The starting design was a nanobody modelled against coenzyme PQQ synthesis protein D (PqqD) from Clostridium collagenovorans, with its binding loops spread over a largely hydrophobic patch of strands and the loops beside them.

Target sequence: MIQDVIWETKGLIKKIEVINMEIKLNKNIVYRYESKLFGGKTFIFNINDQKILLSDILAFDILRLIENEARSVEEIICTMNEKYKRDISDKIRVFISKMCSNQILIQN

Starting nanobody: EVQLVESGGGLVQAGGSLRLSCAASGRIFFIARMGWFRQAPGKERTFVARIVVFVGITYYADSVKGRFTISRDNAKNTVYLQMNSLKPEDTAIYYCAAEAFGSSGQLQQYWGQGTQVTVSS

Structure prediction before any mutation:
Amino acid sequence: MIQDVIWETKGLIKKIEVINMEIKLNKNIVYRYESKLFGGKTFIFNINDQKILLSDILAFDILRLIENEARSVEEIICTMNEKYKRDISDKIRVFISKMCSNQILIQN
Amino acid sequence: EVQLVESGGGLVQAGGSLRLSCAASGRIFFIARMGWFRQAPGKERTFVARIVVFVGITYYADSVKGRFTISRDNAKNTVYLQMNSLKPEDTAIYYCAAEAFGSSGQLQQYWGQGTQVTVSS
Repeated sequence: MIQDVIWETKGLIKKIEVINMEIKLNKNIVYRYESKLFGGKTFIFNINDQKILLSDILAFDILRLIENEARSVEEIICTMNEKYKRDISDKIRVFISKMCSNQILIQN
Repeated sequence: EVQLVESGGGLVQAGGSLRLSCAASGRIFFIARMGWFRQAPGKERTFVARIVVFVGITYYADSVKGRFTISRDNAKNTVYLQMNSLKPEDTAIYYCAAEAFGSSGQLQQYWGQGTQVTVSS
């Protein structure tokens, strides 16, 4: 795809900016975790465009962490690494980037 | 193997009412949303109403707002379409649709076989 080259360049820039910025949940987003559905699924729904995104328990934990208060990417990473007792920073950065691209998460 | 069966169609006079039912059966692990589409003779299938089951939010085509109400019985995997103030233009085959997790472990779309609604003037 034409986006692959642009993504790598924007990925580096976006990674630096994402670490330094606070993010919050967009107003028109609802989400729900279904623990008994095939090992657990997080449904993320945008009321305005009616799109459903599917993710895992990490998505639920992050969305719950920020639903009432914007937080920096650094805070999210530190909190989740402590909760999961391992370094999952890259997974968190990929998730945040994807959610920002889909207008689920926005810059505060 | 999710199956949808519509019922409640028939012939009704303009201004009348009908209630359609759509029962989902089979190996259903989760229903994400259900809704109704319709197809008039010689025309394409069009959206009527939808309920996003896991959040309880409903959507309607402009042509039916205020006249049709979609609802769900959570205990029975069944959705209903209450159709009031029916017009001849509402004449169509009404299809139930669902997005659900069946045995595949993936969210898939399923369709019923349809129920005829005929509104006489």

The structures described here are computed models, and every verdict on binding likewise comes from a prediction of the interface, with nothing measured. Residues are numbered sequentially along each chain, without an antibody numbering scheme.

In the binder's CDR2, F54 lay against target R32, F43, F45 and I52 and made a backbone hydrogen bond to that arginine. Around it, binder V52, V55 and I57 touched target F45, V30 and I47, respectively. Binder Y59 rested on target F45 and Q50 and hydrogen-bonded to the backbone of target I47, while binder R33 and R50 both hydrogen-bonded to target Q50. From CDR1 and CDR3, F29, F30 and F101 covered the target loop bearing L37 and F38, with F101 also reaching target K41, F43 and L54.

Each variant carried one or more swaps in the binder and was compared with the template, meaning the best design up to that point.

G102N, in CDR3, was predicted to destabilize the complex. Both glycine and asparagine only grazed target F38, but neighbouring binder F101 lost target L37 and K41, and binder L107 lost target L54. The new side chain may have disturbed the loop's seating while adding nothing of its own. The template stayed as it was.

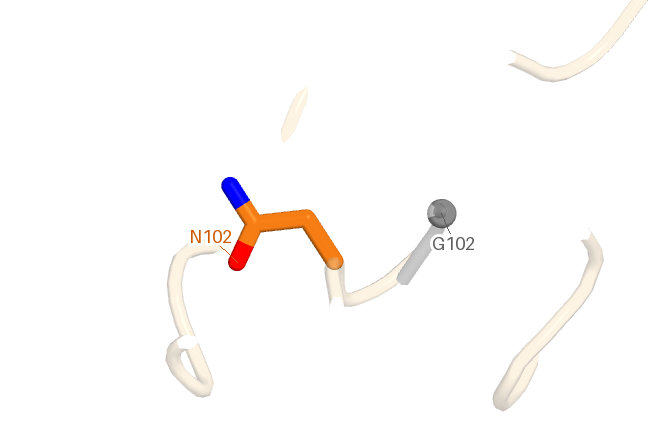
G102N, with the old binder laid onto the new pose, the old residue in gray and the new in orange; target residues, blue in these close-ups, are too distant to appear here. The close-ups each come from a single predicted structure, whose polar contacts are dashed; the text counts only contacts that most of the models share.

For F54Y/I57Y/Y59L/L107W, the predicted effect was strongly negative, and the variant was dropped. No reliable pose emerged, so its contacts could not be read. It added a hydroxyl to the ring lying on target F43 and F45, enlarged two aliphatic contact residues and removed the tyrosine that bonded to the target backbone. Any of these could have contributed.

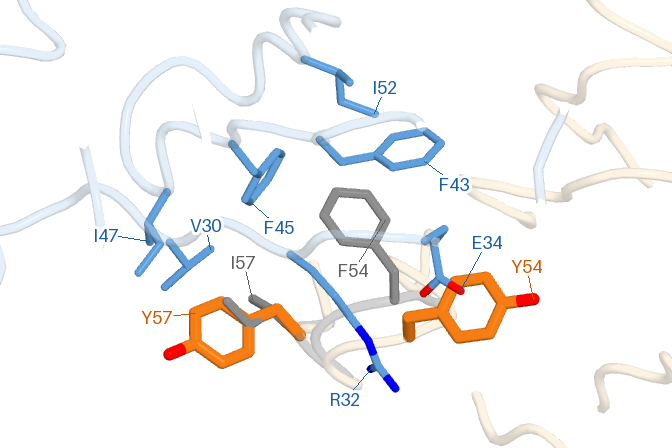
F54Y/I57Y, with the variant laid onto the earlier design's pose beside target V30, R32, E34, F43, F45, I47 and I52.

F54A made the modelled interaction much weaker and was discarded. The binder no longer had a dependable placement. Alanine can still form a backbone hydrogen bond, so the likely loss was the nonpolar bulk that had filled the space among target R32, F43, F45 and I52.

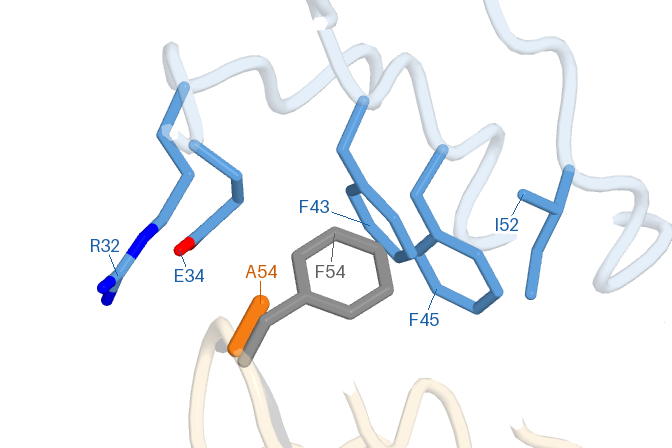
F54A, shown with target R32, E34, F43, F45 and I52.

With A32F/R33F/F54Q/S103P, predicted affinity fell sharply, leaving the template unchanged. The pose was again uncertain. A polar glutamine at binder position 54 is a plausible cause, given the alanine result, but the two new CDR1 rings and the CDR3 proline could not be judged separately.

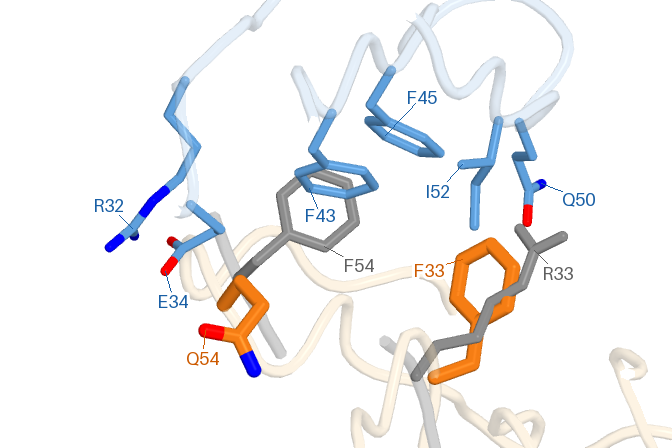
R33F and F54Q, shown with target R32, E34, F43, F45, Q50 and I52.

R33S/V52I/F54M/Y59S was predicted to be very harmful and was not kept. The binder shifted on the target. Its M54 still touched target R32, F43 and F45, and its I52 reached target I47 as well as F45, but the backbone hydrogen bond to target R32 was gone. The two serines made only glancing contact and lost the bonds to the target backbone at Q50 and I47. Extra hydrophobic contacts elsewhere apparently could not offset these combined losses.

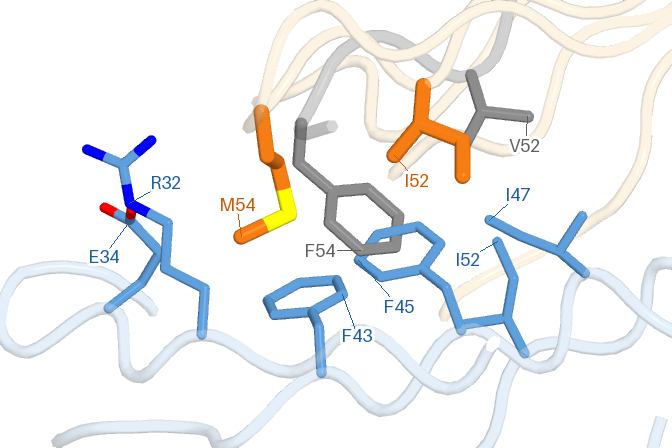
V52I and F54M, shown with target R32, E34, F43, F45, I47 and I52.

R33V/V55Y/Y59T/G105Y was predicted to destabilize the complex severely and was set aside. The model gave no trustworthy pose. Valine and threonine were probably too short to replace the contacts of binder R33 and Y59 around target Q50, though the two added tyrosines may also have played a part.

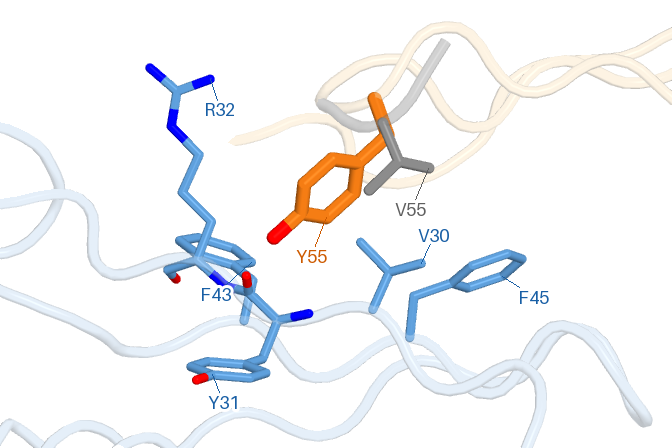
V55Y, shown with target V30, Y31, R32, F43 and F45.

V55F/G105L left predicted affinity about the same, so the template was retained. Where valine had touched only target V30, binder F55 also covered target Y31, R32 and F45. Binder L105 settled against target F38, K41 and L54. However, binder F54 lost target F45 and I52, and binder F101 lost target K41, suggesting that the larger side chains partly took over surface their neighbours had already covered.

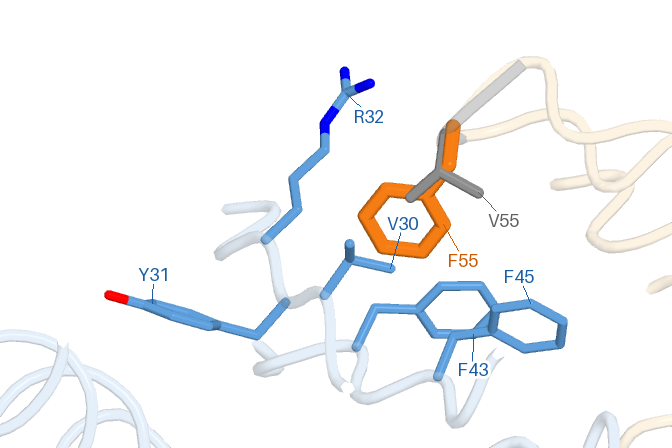
V55F, shown with target V30, Y31, R32, F43 and F45.

F29E, in CDR1, was predicted to be harmless, with no gain to carry forward. Glutamate lay against target F38 as phenylalanine had. That a charged side chain could replace the ring suggests this was an exposed edge contact of little weight.

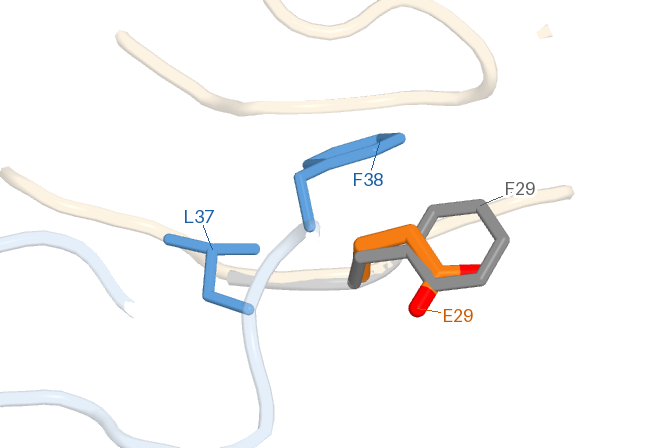
F29E, shown with target L37 and F38.

With F30S/R33F/G102V/G105L, the modelled interaction got stronger, and this variant became the template. Binder F33 gave up arginine's hydrogen bond to the backbone of target Q50 and lay on target F45 and I52, a good chemical match for a nonpolar ring. Binder S30 shed phenylalanine's packing on target E34, L37 and F43, while binder V102 and L105 had little or no contact. The pose also moved, bringing binder V52 onto target F43 and binder F54 toward target E34, away from R32 and F45. The new ring is an appealing explanation, but no swap was isolated, and the repositioning may have mattered as much.

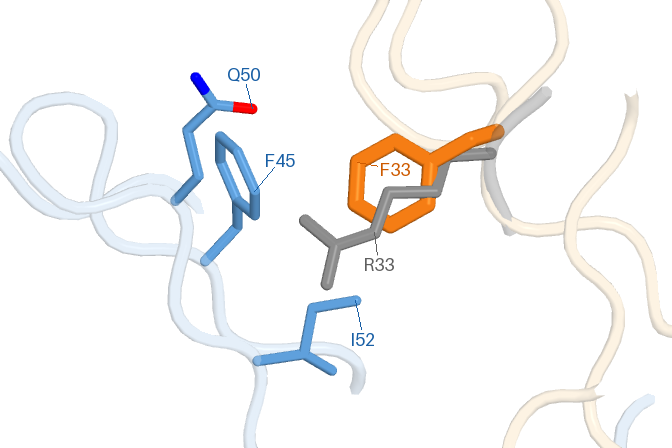
R33F, shown with target F45, Q50 and I52.

A32F/V55F was predicted to stabilize the complex and was adopted as the next template. Alanine had scarcely reached the target, whereas binder F32 packed against target F43, F45 and I52. Binder F55 traded valine's contact with target F43 for a spread across V30, Y31, R32 and F45, and binder F54 regained its packing on target R32. Both rings seem to have filled space over the strands. Their shares are unknown, particularly as V55F had earlier been part of a neutral pair on a different template.

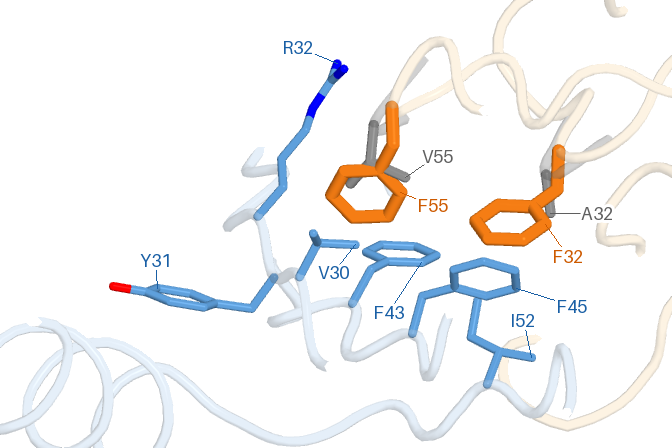
A32F and V55F, shown with target V30, Y31, R32, F43, F45 and I52.

F29M had a negligible predicted effect and was not taken up. Phenylalanine had by then been resting on target L37, and methionine touched target K36 instead. As with glutamate, this binder position seemed indifferent to its side chain.

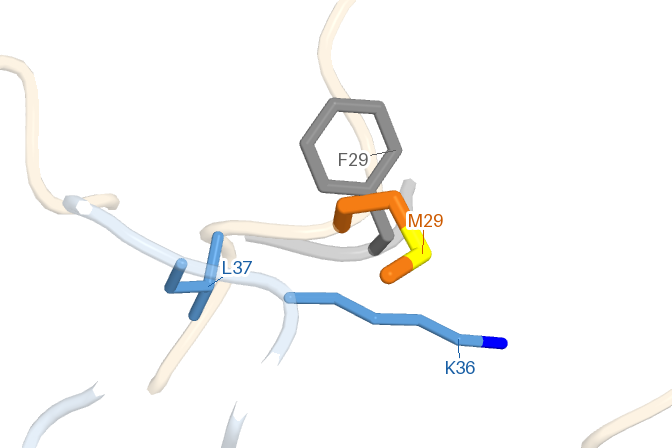
F29M, shown with target K36 and L37.

F55N caused a large drop in predicted affinity, and the template kept its phenylalanine. Without the ring spanning target V30, Y31, R32 and F45, the model could not settle on a pose. Asparagine was probably too polar, and too small to cover that surface. The smaller valine had supported a pose in earlier templates, which suggests that nonpolar character mattered here as well as size.

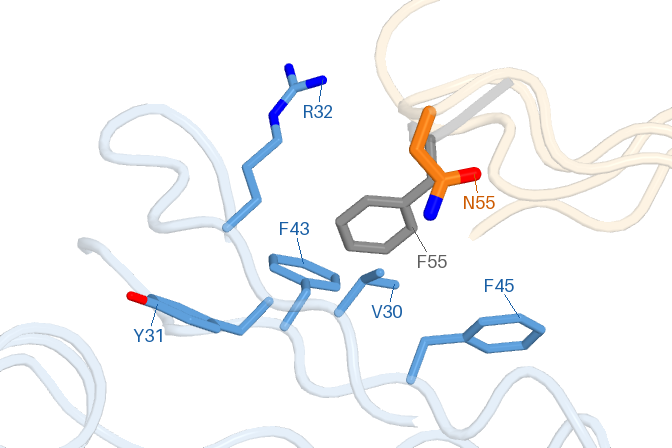
F55N, with the variant laid onto the earlier design's pose beside target V30, Y31, R32, F43 and F45.

The predicted effect of S30R/F32M/V52N/I57V was negative, so none of these swaps went forward. Binder R30 gained a contact with target F38, but binder M32 held only target F43 and I52, losing F45. Binder V57 no longer reached target V30, and binder N52 put a polar amide against the ring of target F45. Thinner hydrophobic cover around that ring may explain the decline, although the swaps were not separated.

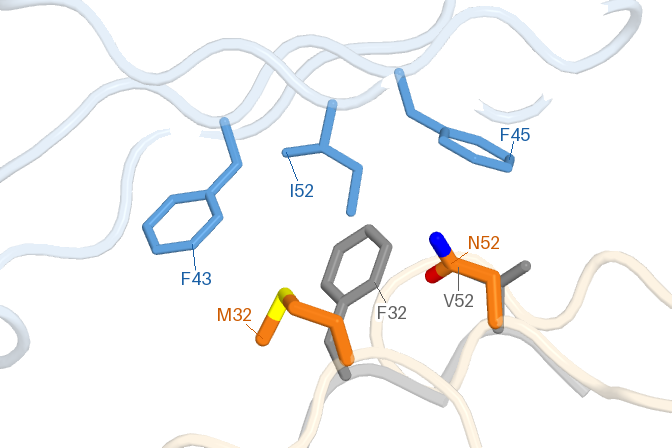
F32M and V52N, shown with target F43, F45 and I52.

F54W/F55T/Y59L/S103I greatly weakened the modelled interaction and was rejected. No credible pose remained. Three CDR2 contacts changed together: binder position 54 grew bulkier, position 55 became small and polar, and position 59 lost its hydroxyl and ring. The threonine echoed F55N, but that did not clear the other swaps.

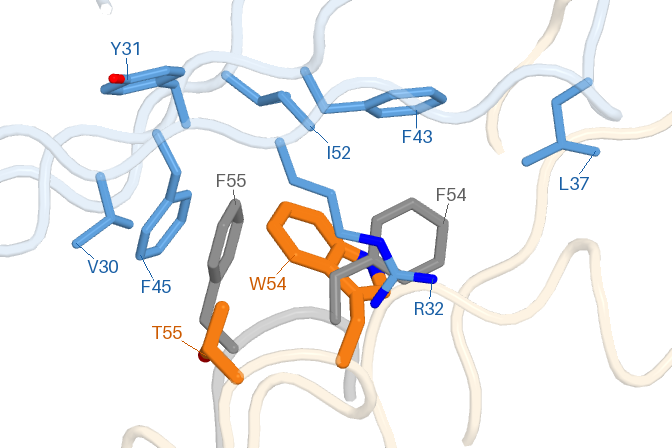
F54W/F55T, with the variant laid onto the earlier design's pose beside target V30, Y31, R32, L37, F43, F45 and I52.

F54L/Y59N was predicted to be harmful, and the template stood. Binder L54 preserved the backbone hydrogen bond to target R32 and the packing on target R32 and F43, exchanging target L37 for E34. Binder N59 only brushed target Q50, having lost tyrosine's packing on target F45 and Q50 and its bond to the backbone of target I47. The visible damage was therefore mostly at binder position 59.

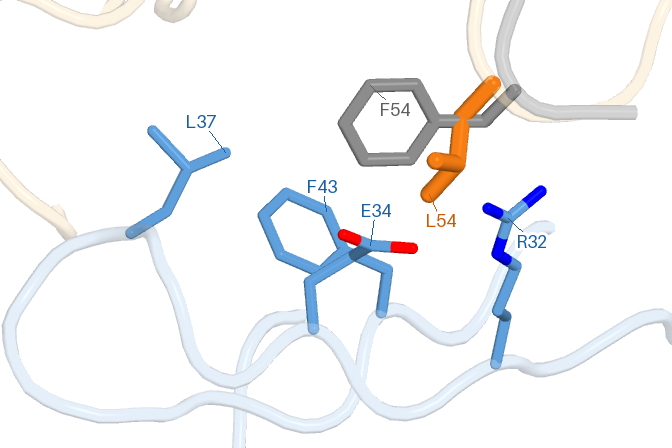
F54L, shown with target R32, E34, L37 and F43.

F54L alone increased predicted affinity and gave a new template. Leucine again kept the backbone bond to target R32 and lay against target R32, E34 and F43. Binder F55 gained target F43, while binder I57 lost target I47. Unlike alanine, leucine retained substantial nonpolar bulk, and it may have left the neighbouring ring more room than phenylalanine did. This variant differed from the preceding one only in keeping binder Y59, which identified Y59N as the cause of that predicted loss.

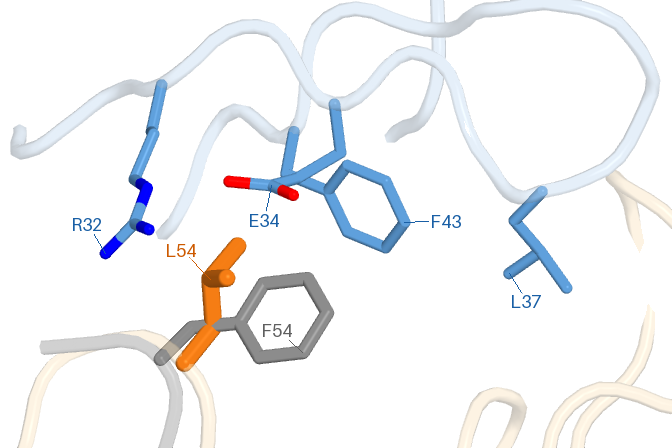
F54L, shown with target R32, E34, L37 and F43.

S103T, in CDR3, made no appreciable difference to the modelled interaction and was left out. Serine and threonine both just skimmed target F38, so the extra methyl group apparently found little to pack against.

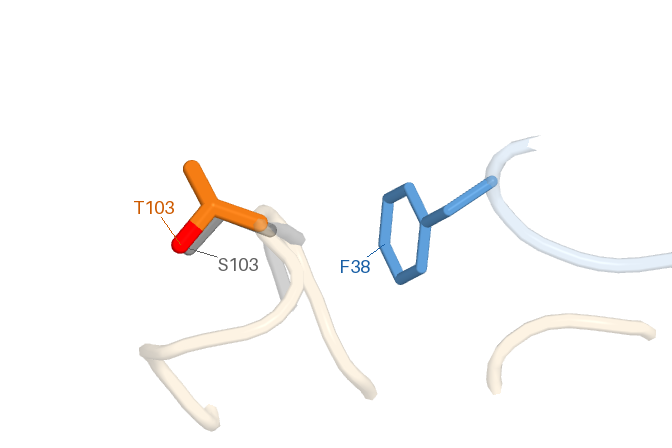
S103T, shown with target F38.

I28T/F29E was predicted to be neutral, and the template did not change. Binder position 28 had no consistent target contact with either side chain, and position 29 remained at the fringe of target L37. Binder S104 picked up target K41 without evident benefit. This stretch of CDR1 again appeared to tolerate polar residues.

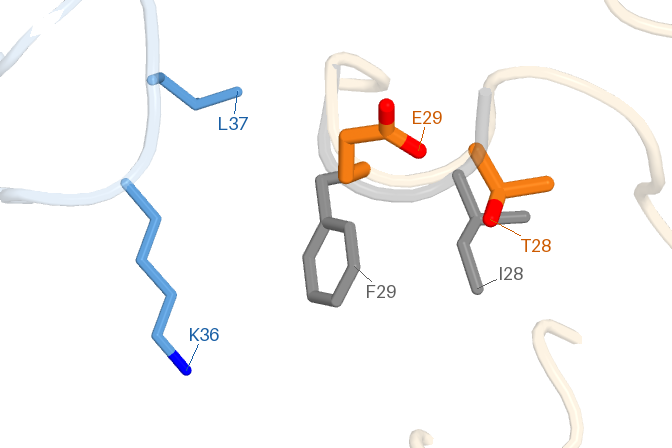
I28T/F29E, shown with target K36 and L37.

The best design overall was the template produced by the lone F54L swap. It carried F30S/A32F/R33F/F54L/V55F/G102V/G105L relative to the start, had a confidently modelled interface, and was predicted to bind far more strongly than the starting nanobody.

Final nanobody: EVQLVESGGGLVQAGGSLRLSCAASGRIFSIFFMGWFRQAPGKERTFVARIVVLFGITYYADSVKGRFTISRDNAKNTVYLQMNSLKPEDTAIYYCAAEAFVSSLQLQQYWGQGTQVTVSS

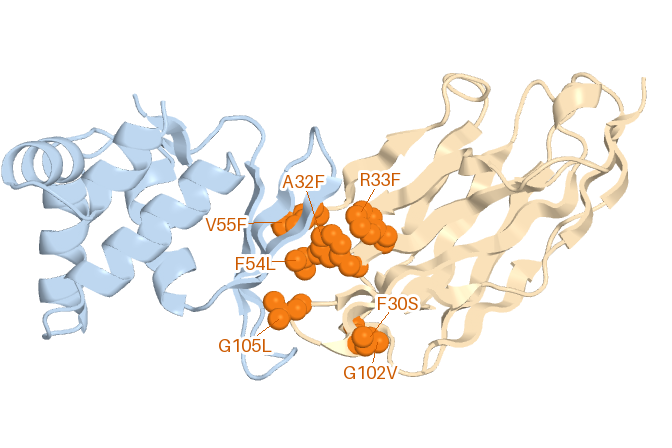
The whole final complex, with the target in pale blue, the binder in pale orange and the side chains that differ from the start as orange spheres.

For this target, the predictions favor broad hydrophobic cover of the strand residues F43, F45 and I52. Target F45 was the hub, contacted in the final model by binder F32, F33, V52, F55, I57 and Y59. Binder F101 covered target F38, F43, I52 and L54, with binder S104 also on target F38. Phenylalanines at binder positions 32 and 33 belong to the favored arrangement, although each arrived with other swaps and F101 was never varied.

The clearest preferences are in the binder's CDR2. Position 54 favors a substantial nonpolar side chain, with leucine ahead of phenylalanine in the later template, and a backbone placed to hydrogen-bond to target R32. Position 55 favors a hydrophobic residue, ending here as a phenylalanine across target V30, Y31, R32, F43 and F45. Position 59 favors tyrosine, which combines packing on target F45 and Q50 with a hydrogen bond to the backbone of target I47.

The predictions argue against alanine at binder position 54 and asparagine at 55, 59 or 102, and more tentatively against small or polar replacements elsewhere around target F45. Binder positions 28, 29 and 103 accepted the swaps tried in the neutral variants, offering some freedom but no predicted gain in affinity.